# Reading a nanobody interface with a polymerase beta nucleotidyltransferase domain

The starting design is a 117-residue nanobody set against a bacterial polymerase beta nucleotidyltransferase domain-containing protein. All structures here are computed, and every effect reflects how a model rates the interface, with nothing measured.

Target sequence: MDYTHTDGLTDKDRQQIREVFASFPQVKQAILYGSRALGRYHSGSDIDLTLILNKGSMLDLTALNQISEALDDLLLPYEIDLSIFEDIDNAELKEHINRVGVIFYN

Starting nanobody: QVQLVESGGGLVQSGDSLRLSCTASGRLSGVKLLGWYRQAPGKRRELVADIMGEGGTLYADSVKGRFTISRDNTKDTVYLQMNSLKPEDTAVYYCNAVDKRNGASYWGKGTQVTVSS

Modelled complex:
Amino acid sequence: MDYTHTDGLTDKDRQQIREVFASFPQVKQAILYGSRALGRYHSGSDIDLTLILNKGSMLDLTALNQISEALDDLLLPYEIDLSIFEDIDNAELKEHINRVGVIFYN
Amino acid sequence: QVQLVESGGGLVQSGDSLRLSCTASGRLSGVKLLGWYRQAPGKRRELVADIMGEGGTLYADSVKGRFTISRDNTKDTVYLQMNSLKPEDTAVYYCNAVDKRNGASYWGKGTQVTVSS
């Protein structure tokens, strides 16, 4: 994948986050959006990520909490705002993500 | 209940500027996304610009470089500065806010912008 690194993350931090997602087989993709996807971040900006699941897969609450805990355990100096794209009910937010989102993990 | 009130619309000439304001008149504790949409007669409502709570902005190609979205967090107000207006910008402009906590979308009643040639 030819993801261009305009997100303001170090290669190490990016790799560590991707490895968390890789340990959960339900996750097909993670989409980065918000200020980091737009290149308008500050050093303390949140990392806004939304997950696309493999067809027929579900993340129950336990699995989603486990992903969040694994990300927290990385002790990164960022807050990661994590959601599941299919669970987003708001059409305006989905449209924003569709326009600005970049594949972070595939 | 949260209400959004737009103001600043009107009739202007091609090349003029207008500034739209949208103020929340109810409780809105944190906003994920704020936006301006527009709808011309016989057309679908389209995104003009939006701004994330942390300041990331997106513009429709048709307005990029001419319009600027901004927000004043102390007043719970979002603005749309519209420069170099064209007749094709004629529409009802709607304010939209997405609440961070519950994901609810709130819409204003709209303000008319008419640009004569």

Numbering runs sequentially along each chain, not by an antibody scheme. In the binder's CDR1, K32 forms salt bridges with target D48 and D81, while L33 lies against target L93 and H96. From CDR2, D50 and M52 also meet H96, and L58 rests on target R99 and V100. CDR3 reaches target N90 and E92, and framework residues Y37 and W107 lean on E92 too.

Each round edits the parent, meaning the best design so far.

## 1. K32R/L33T

Besides its salt bridges, binder K32 touches target Y33 and L93, and its neighbor L33 covers L93 and H96. Does K32R/L33T leave the predicted affinity intact?

No, predicted affinity drops. No reliable pose emerges, so new contacts cannot be read. Arginine keeps the charge but changes its shape, and threonine offers less nonpolar surface. Either could be responsible.

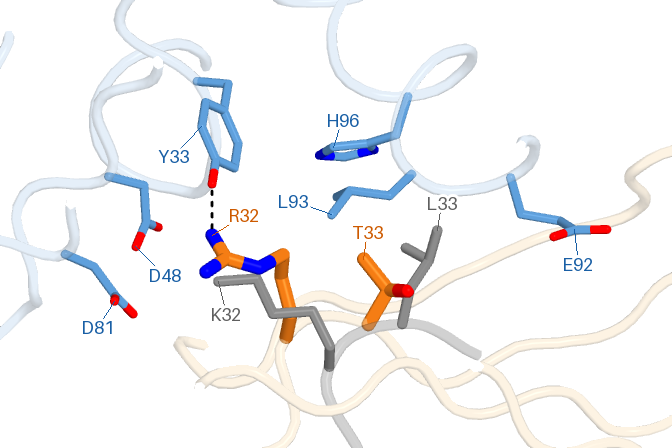
K32R/L33T near target Y33, D48, D81, L93 and H96, with old side chains in gray, new ones in orange and target residues in blue. The close-ups each come from a single predicted structure, whose polar contacts are dashed; the text follows the consensus of the predictions, so the two can differ.

## 2. L33Y

Binder L33 sits against the target helix bearing L93 and H96. Could L33Y alone give a tighter predicted hold?

No, the modelled hold is looser, and the binder's placement is uncertain. A long, rigid ring may fit poorly where leucine fits well.

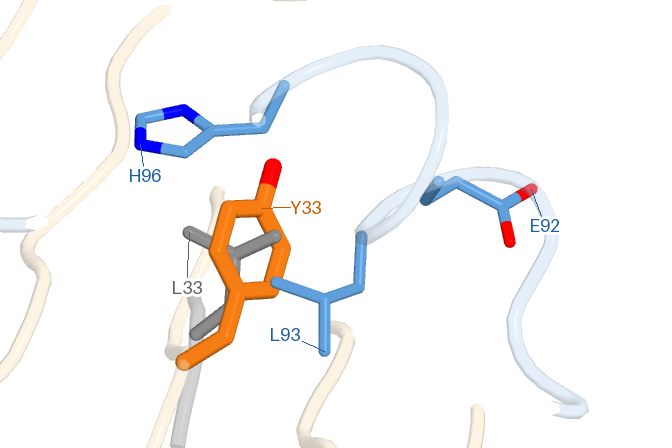
L33Y beside target E92, L93 and H96.

## 3. S105T

In CDR3, binder S105 hydrogen-bonds to target E92. Assume S105T is introduced. Is binding predicted to drop?

Yes, it is predicted to drop. Threonine keeps the hydroxyl, so its branching methyl may be awkward here, but there is no trustworthy pose to check this against.

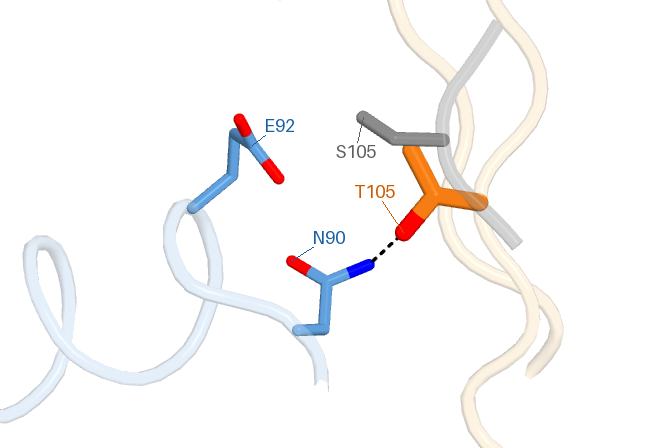
S105T beside target N90 and E92.

## 4. G103Y

Binder G103, also in CDR3, hydrogen-bonds to target N90 through its backbone. Does G103Y undermine what the parent already does well in the model?

No, it builds on it, with a large predicted gain. The backbone bond survives, while tyrosine hydrogen-bonds to target D81 and nestles against S83, I88 and L93. Binder L58 also picks up target H96. The ring probably fills a partly nonpolar space that glycine leaves empty, with its hydroxyl suited to the acid at the end. This design becomes the parent.

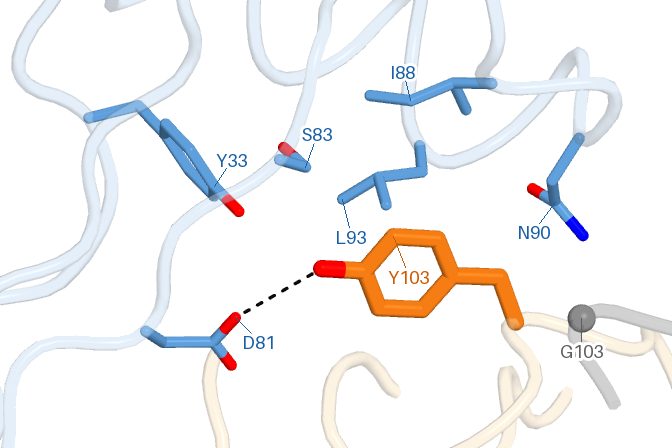
G103Y among target D81, S83, I88, N90 and L93.

## 5. D50L

Binder D50, in CDR2, lies against target H96 and hydrogen-bonds to it. Is predicted affinity preserved with D50L?

No, it falls. Leucine still touches H96 but cannot make the bond. Binder Y37, L47 and M52 lose touch with target E92, E95 and Y33, respectively, and binder K64 nears the like-charged target R40. New contacts with target S35 and H42 apparently fail to compensate. The aspartate may help hold the binder in register.

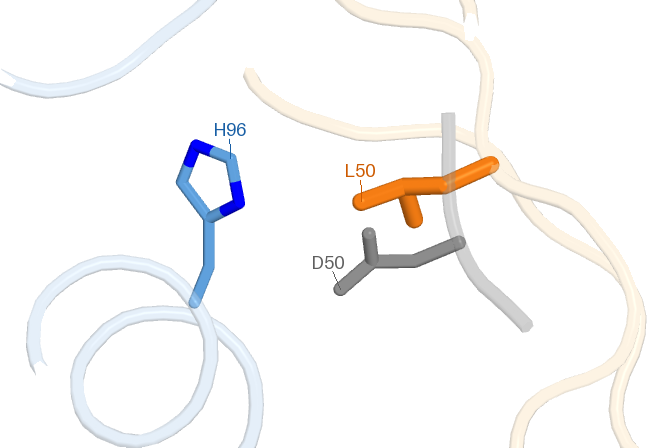
D50L beside target H96.

## 6. G55S

Binder G55, in CDR2, only grazes target S35 and R40. Could G55S tighten the modelled hold?

Yes, the predicted hold is tighter. Serine rests against R40 and hydrogen-bonds to its backbone, although binder E54 gives up its bonds to target S45 and D46. A small side chain plausibly seats this turn better against the target loop. G55S joins G103Y in the parent.

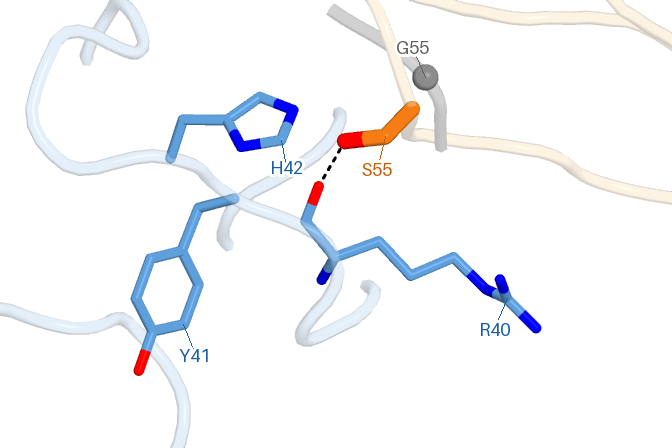
G55S beside target R40, Y41 and H42.

## 7. L33D

Binder L33 still covers target L93 and H96. Suppose it becomes aspartate, L33D. Is binding predicted to weaken?

Yes, it is predicted to weaken sharply, and the model finds no dependable pose. Pressing a charge against L93 would cost it its surrounding water, and nearby target E92 may repel it.

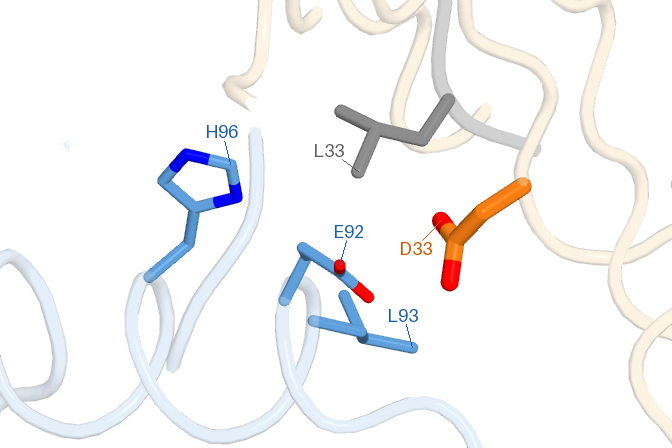
L33D beside target E92, L93 and H96.

## 8. Y103K

Binder Y103 bonds to target D81 and N90 and lies against S83, I88 and L93. Does Y103K undercut the parent's predicted binding?

Yes, predicted binding suffers badly. Lysine forms a salt bridge with D81 and keeps N90 and L93, but leaves S83 and I88. Binder K32 loses its hydrogen bond to target Y33, and binder L33 slips off L93. A matching charge seems a poor substitute for a ring that fills the space.

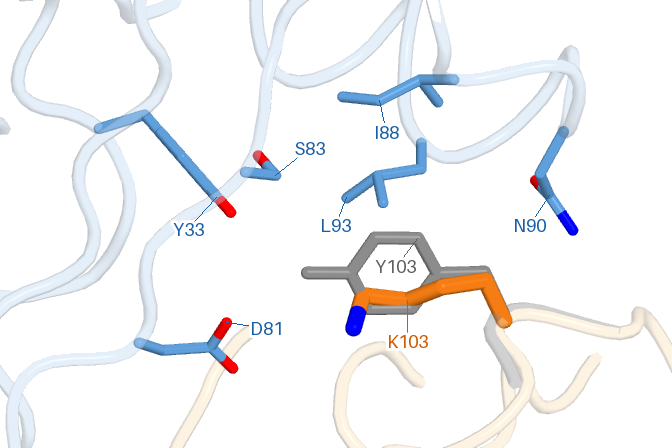
Y103K among target D81, S83, I88, N90 and L93.

## 9. S55A

Binder S55 touches target R40 and hydrogen-bonds to its backbone. Does S55A leave the computed affinity intact?

Yes, predicted affinity is about the same. Alanine loses the bond but still rests on R40, suggesting that a small side chain matters more than the hydroxyl. With no clear gain, the parent keeps serine.

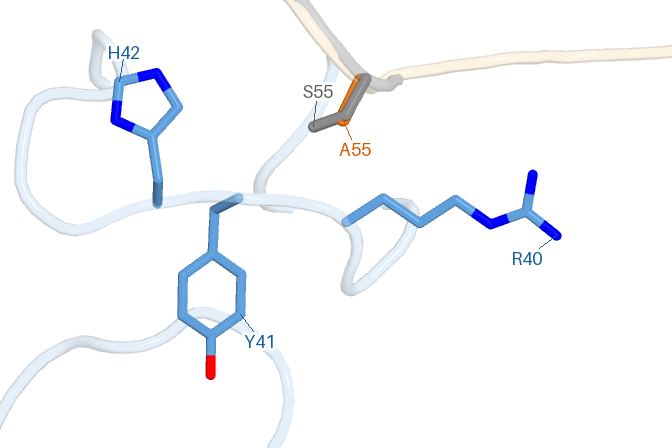
S55A beside target R40, Y41 and H42.

## 10. V31F/S105P

Binder V31, in CDR1, has no consistent contact with the target, while S105 now hydrogen-bonds to target N90 and E92. Could V31F/S105P strengthen the predicted hold?

Yes, the modelled hold is stronger. Yet F31 makes no lasting contact, P105 only brushes N90 and E92, and binder L47 leaves target E95. The contacts do not explain the gain. Proline might stiffen CDR3, or phenylalanine might support CDR1, but neither can be credited separately. Both are carried forward.

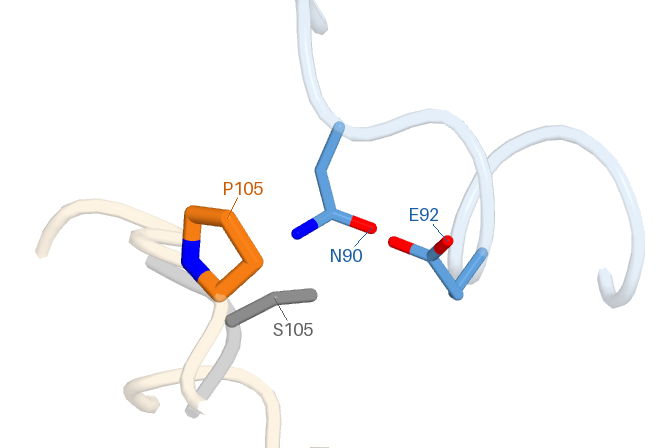
S105P beside target N90 and E92.

## 11. M52Q

Binder M52, in CDR2, lies across target Y33, G34 and H96. Assume M52Q is made. Is binding predicted to fall?

Yes, a steep fall is predicted. Glutamine keeps G34 and hydrogen-bonds to target D48 and the backbone of S35, but abandons Y33 and H96. The salt bridge from binder K100 to target D46 also goes. Methionine's flexible, nonpolar chain probably suits those rings in a way that new polar bonds cannot replace.

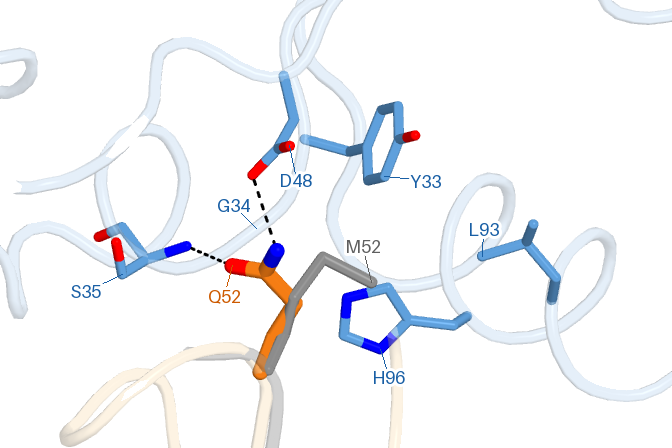
M52Q among target Y33, G34, S35, D48 and H96.

## 12. V98Y

Binder V98, in CDR3, sits against target N90. Does V98Y work against the parent's modelled fit?

Yes, the prediction is far worse, with no settled pose. Tyrosine may simply be too large for the space that valine occupies beside N90.

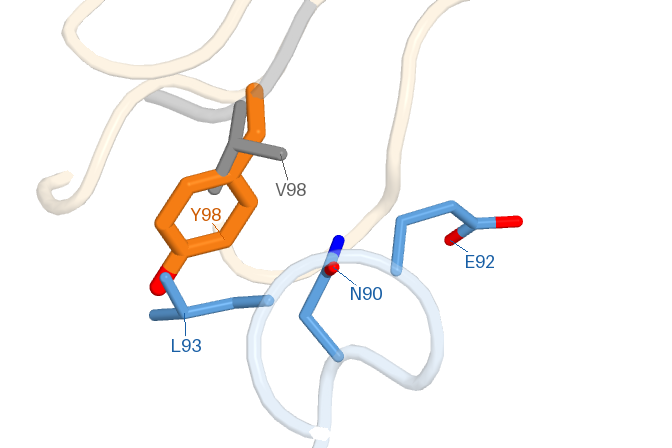
V98Y near target N90, E92 and L93.

## 13. G56H

Binder G56, in CDR2, lightly skims target S35, L38, R40 and H96. Does predicted affinity hold up under G56H?

No, it is expected to drop a long way. Histidine presses on S35 and L38, but binder S55 loses its bond to target R40, and binder K100 its salt bridge to target D46. The ring may wedge the surfaces apart, or the turn may need a backbone shape that favors glycine.

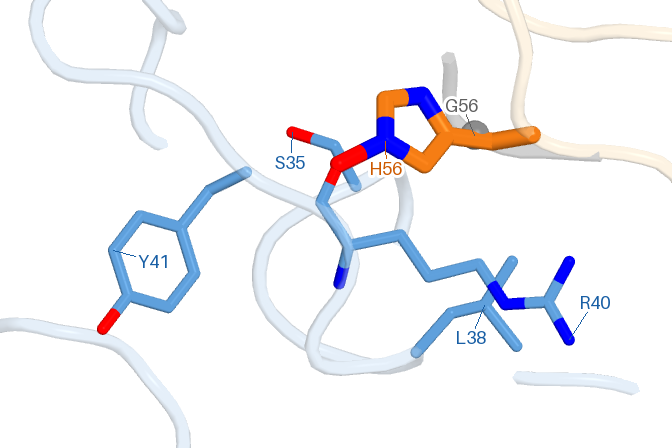
G56H beside target S35, L38 and R40.

## 14. G56R

The same binder glycine sits close to target S35 and L38 with hardly any contact. Could the long, flexible side chain of G56R give a firmer predicted hold?

No, the computed hold is much looser. Arginine reaches target G34, S35, L38 and V100, while binder L47 loses target R99. As with histidine, added contact comes with a poorer result, which points to tight space or a backbone preference for glycine.

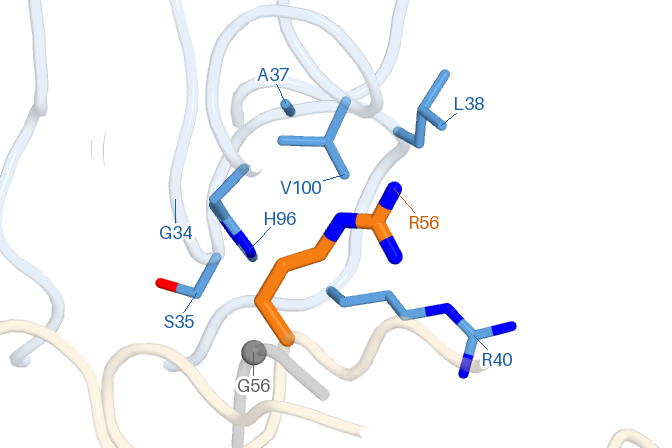
G56R among target G34, S35, L38, R40 and V100.

## 15. Y103S

The side chain of binder Y103 spans target D81, S83, I88 and L93. Suppose Y103S shortens it while keeping a hydroxyl. Is binding predicted to drop?

Yes, the predicted drop is large. At this position only the backbone bond to target N90 remains, and binder K32 loses target Y33 and its salt bridge to D48. Tyrosine thus appears both to fill its own site and to steady the neighboring lysine.

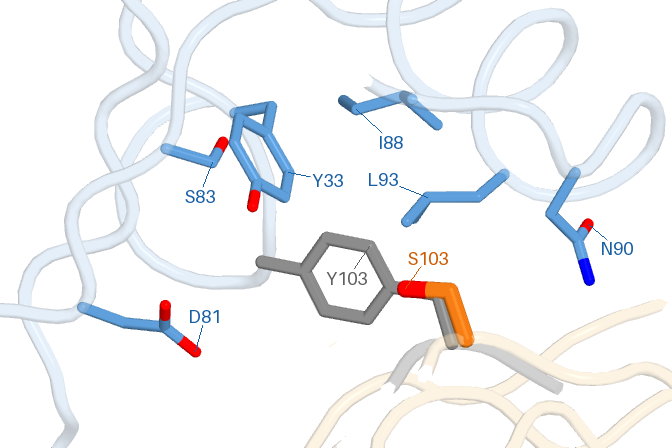
Y103S near target Y33, D81, S83, I88, N90 and L93.

## 16. P105H

Binder P105 makes only glancing contact with target N90 and E92. Does P105H undermine what the parent achieves in the model?

Yes, predicted binding is much weaker. Histidine touches the same residues just as lightly, so contacts offer no explanation. Given threonine's result too, the position may care more about compactness or loop shape than about bonding to the target.

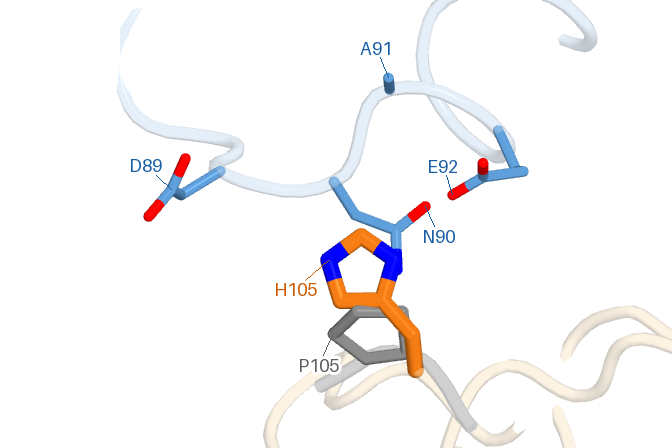
P105H beside target N90 and E92.

## The resulting design

The best design comes from round 10 and carries V31F/G55S/G103Y/S105P. It is predicted to bind far better than the start, though confidence in its interface is only moderate.

Final nanobody: QVQLVESGGGLVQSGDSLRLSCTASGRLSGFKLLGWYRQAPGKRRELVADIMGESGTLYADSVKGRFTISRDNTKDTVYLQMNSLKPEDTAVYYCNAVDKRNYAPYWGKGTQVTVSS

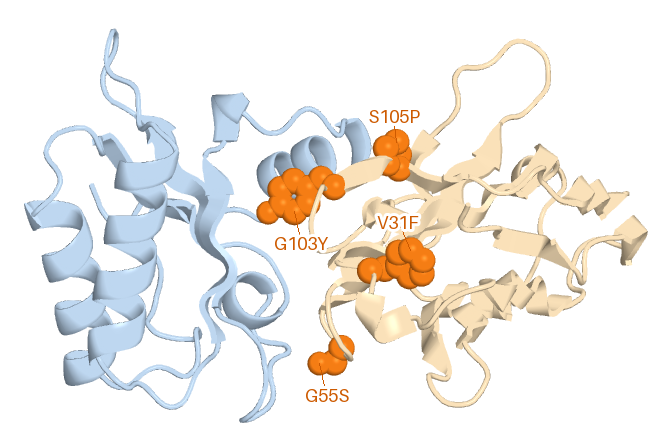
The whole final complex, with the target in pale blue, the binder in pale orange and side chains that differ from the start as orange spheres.

## What this target wants

The predictions favor tyrosine at binder position 103, reaching target D81 while covering S83, I88 and L93. Beside it, K32 pairs with target D48 and D81, although it was never edited alone. Around target Y33, L93 and H96, they favor nonpolar leucine at 33 and methionine at 52, with aspartate at 50 bonding to H96.

Toward the edges, compact residues fare best: serine or alanine at 55 against target R40, glycine at 56 and valine at 98. Proline at 105 is favored in company with phenylalanine at 31.

The predictions argue against bulk at 33, 56, 98 and 105, against burying an acid at 33, and against trading the packing of M52 or Y103 for a hydrogen bond or salt bridge. On this surface, a new contact seems to help most when the central packing stays in place.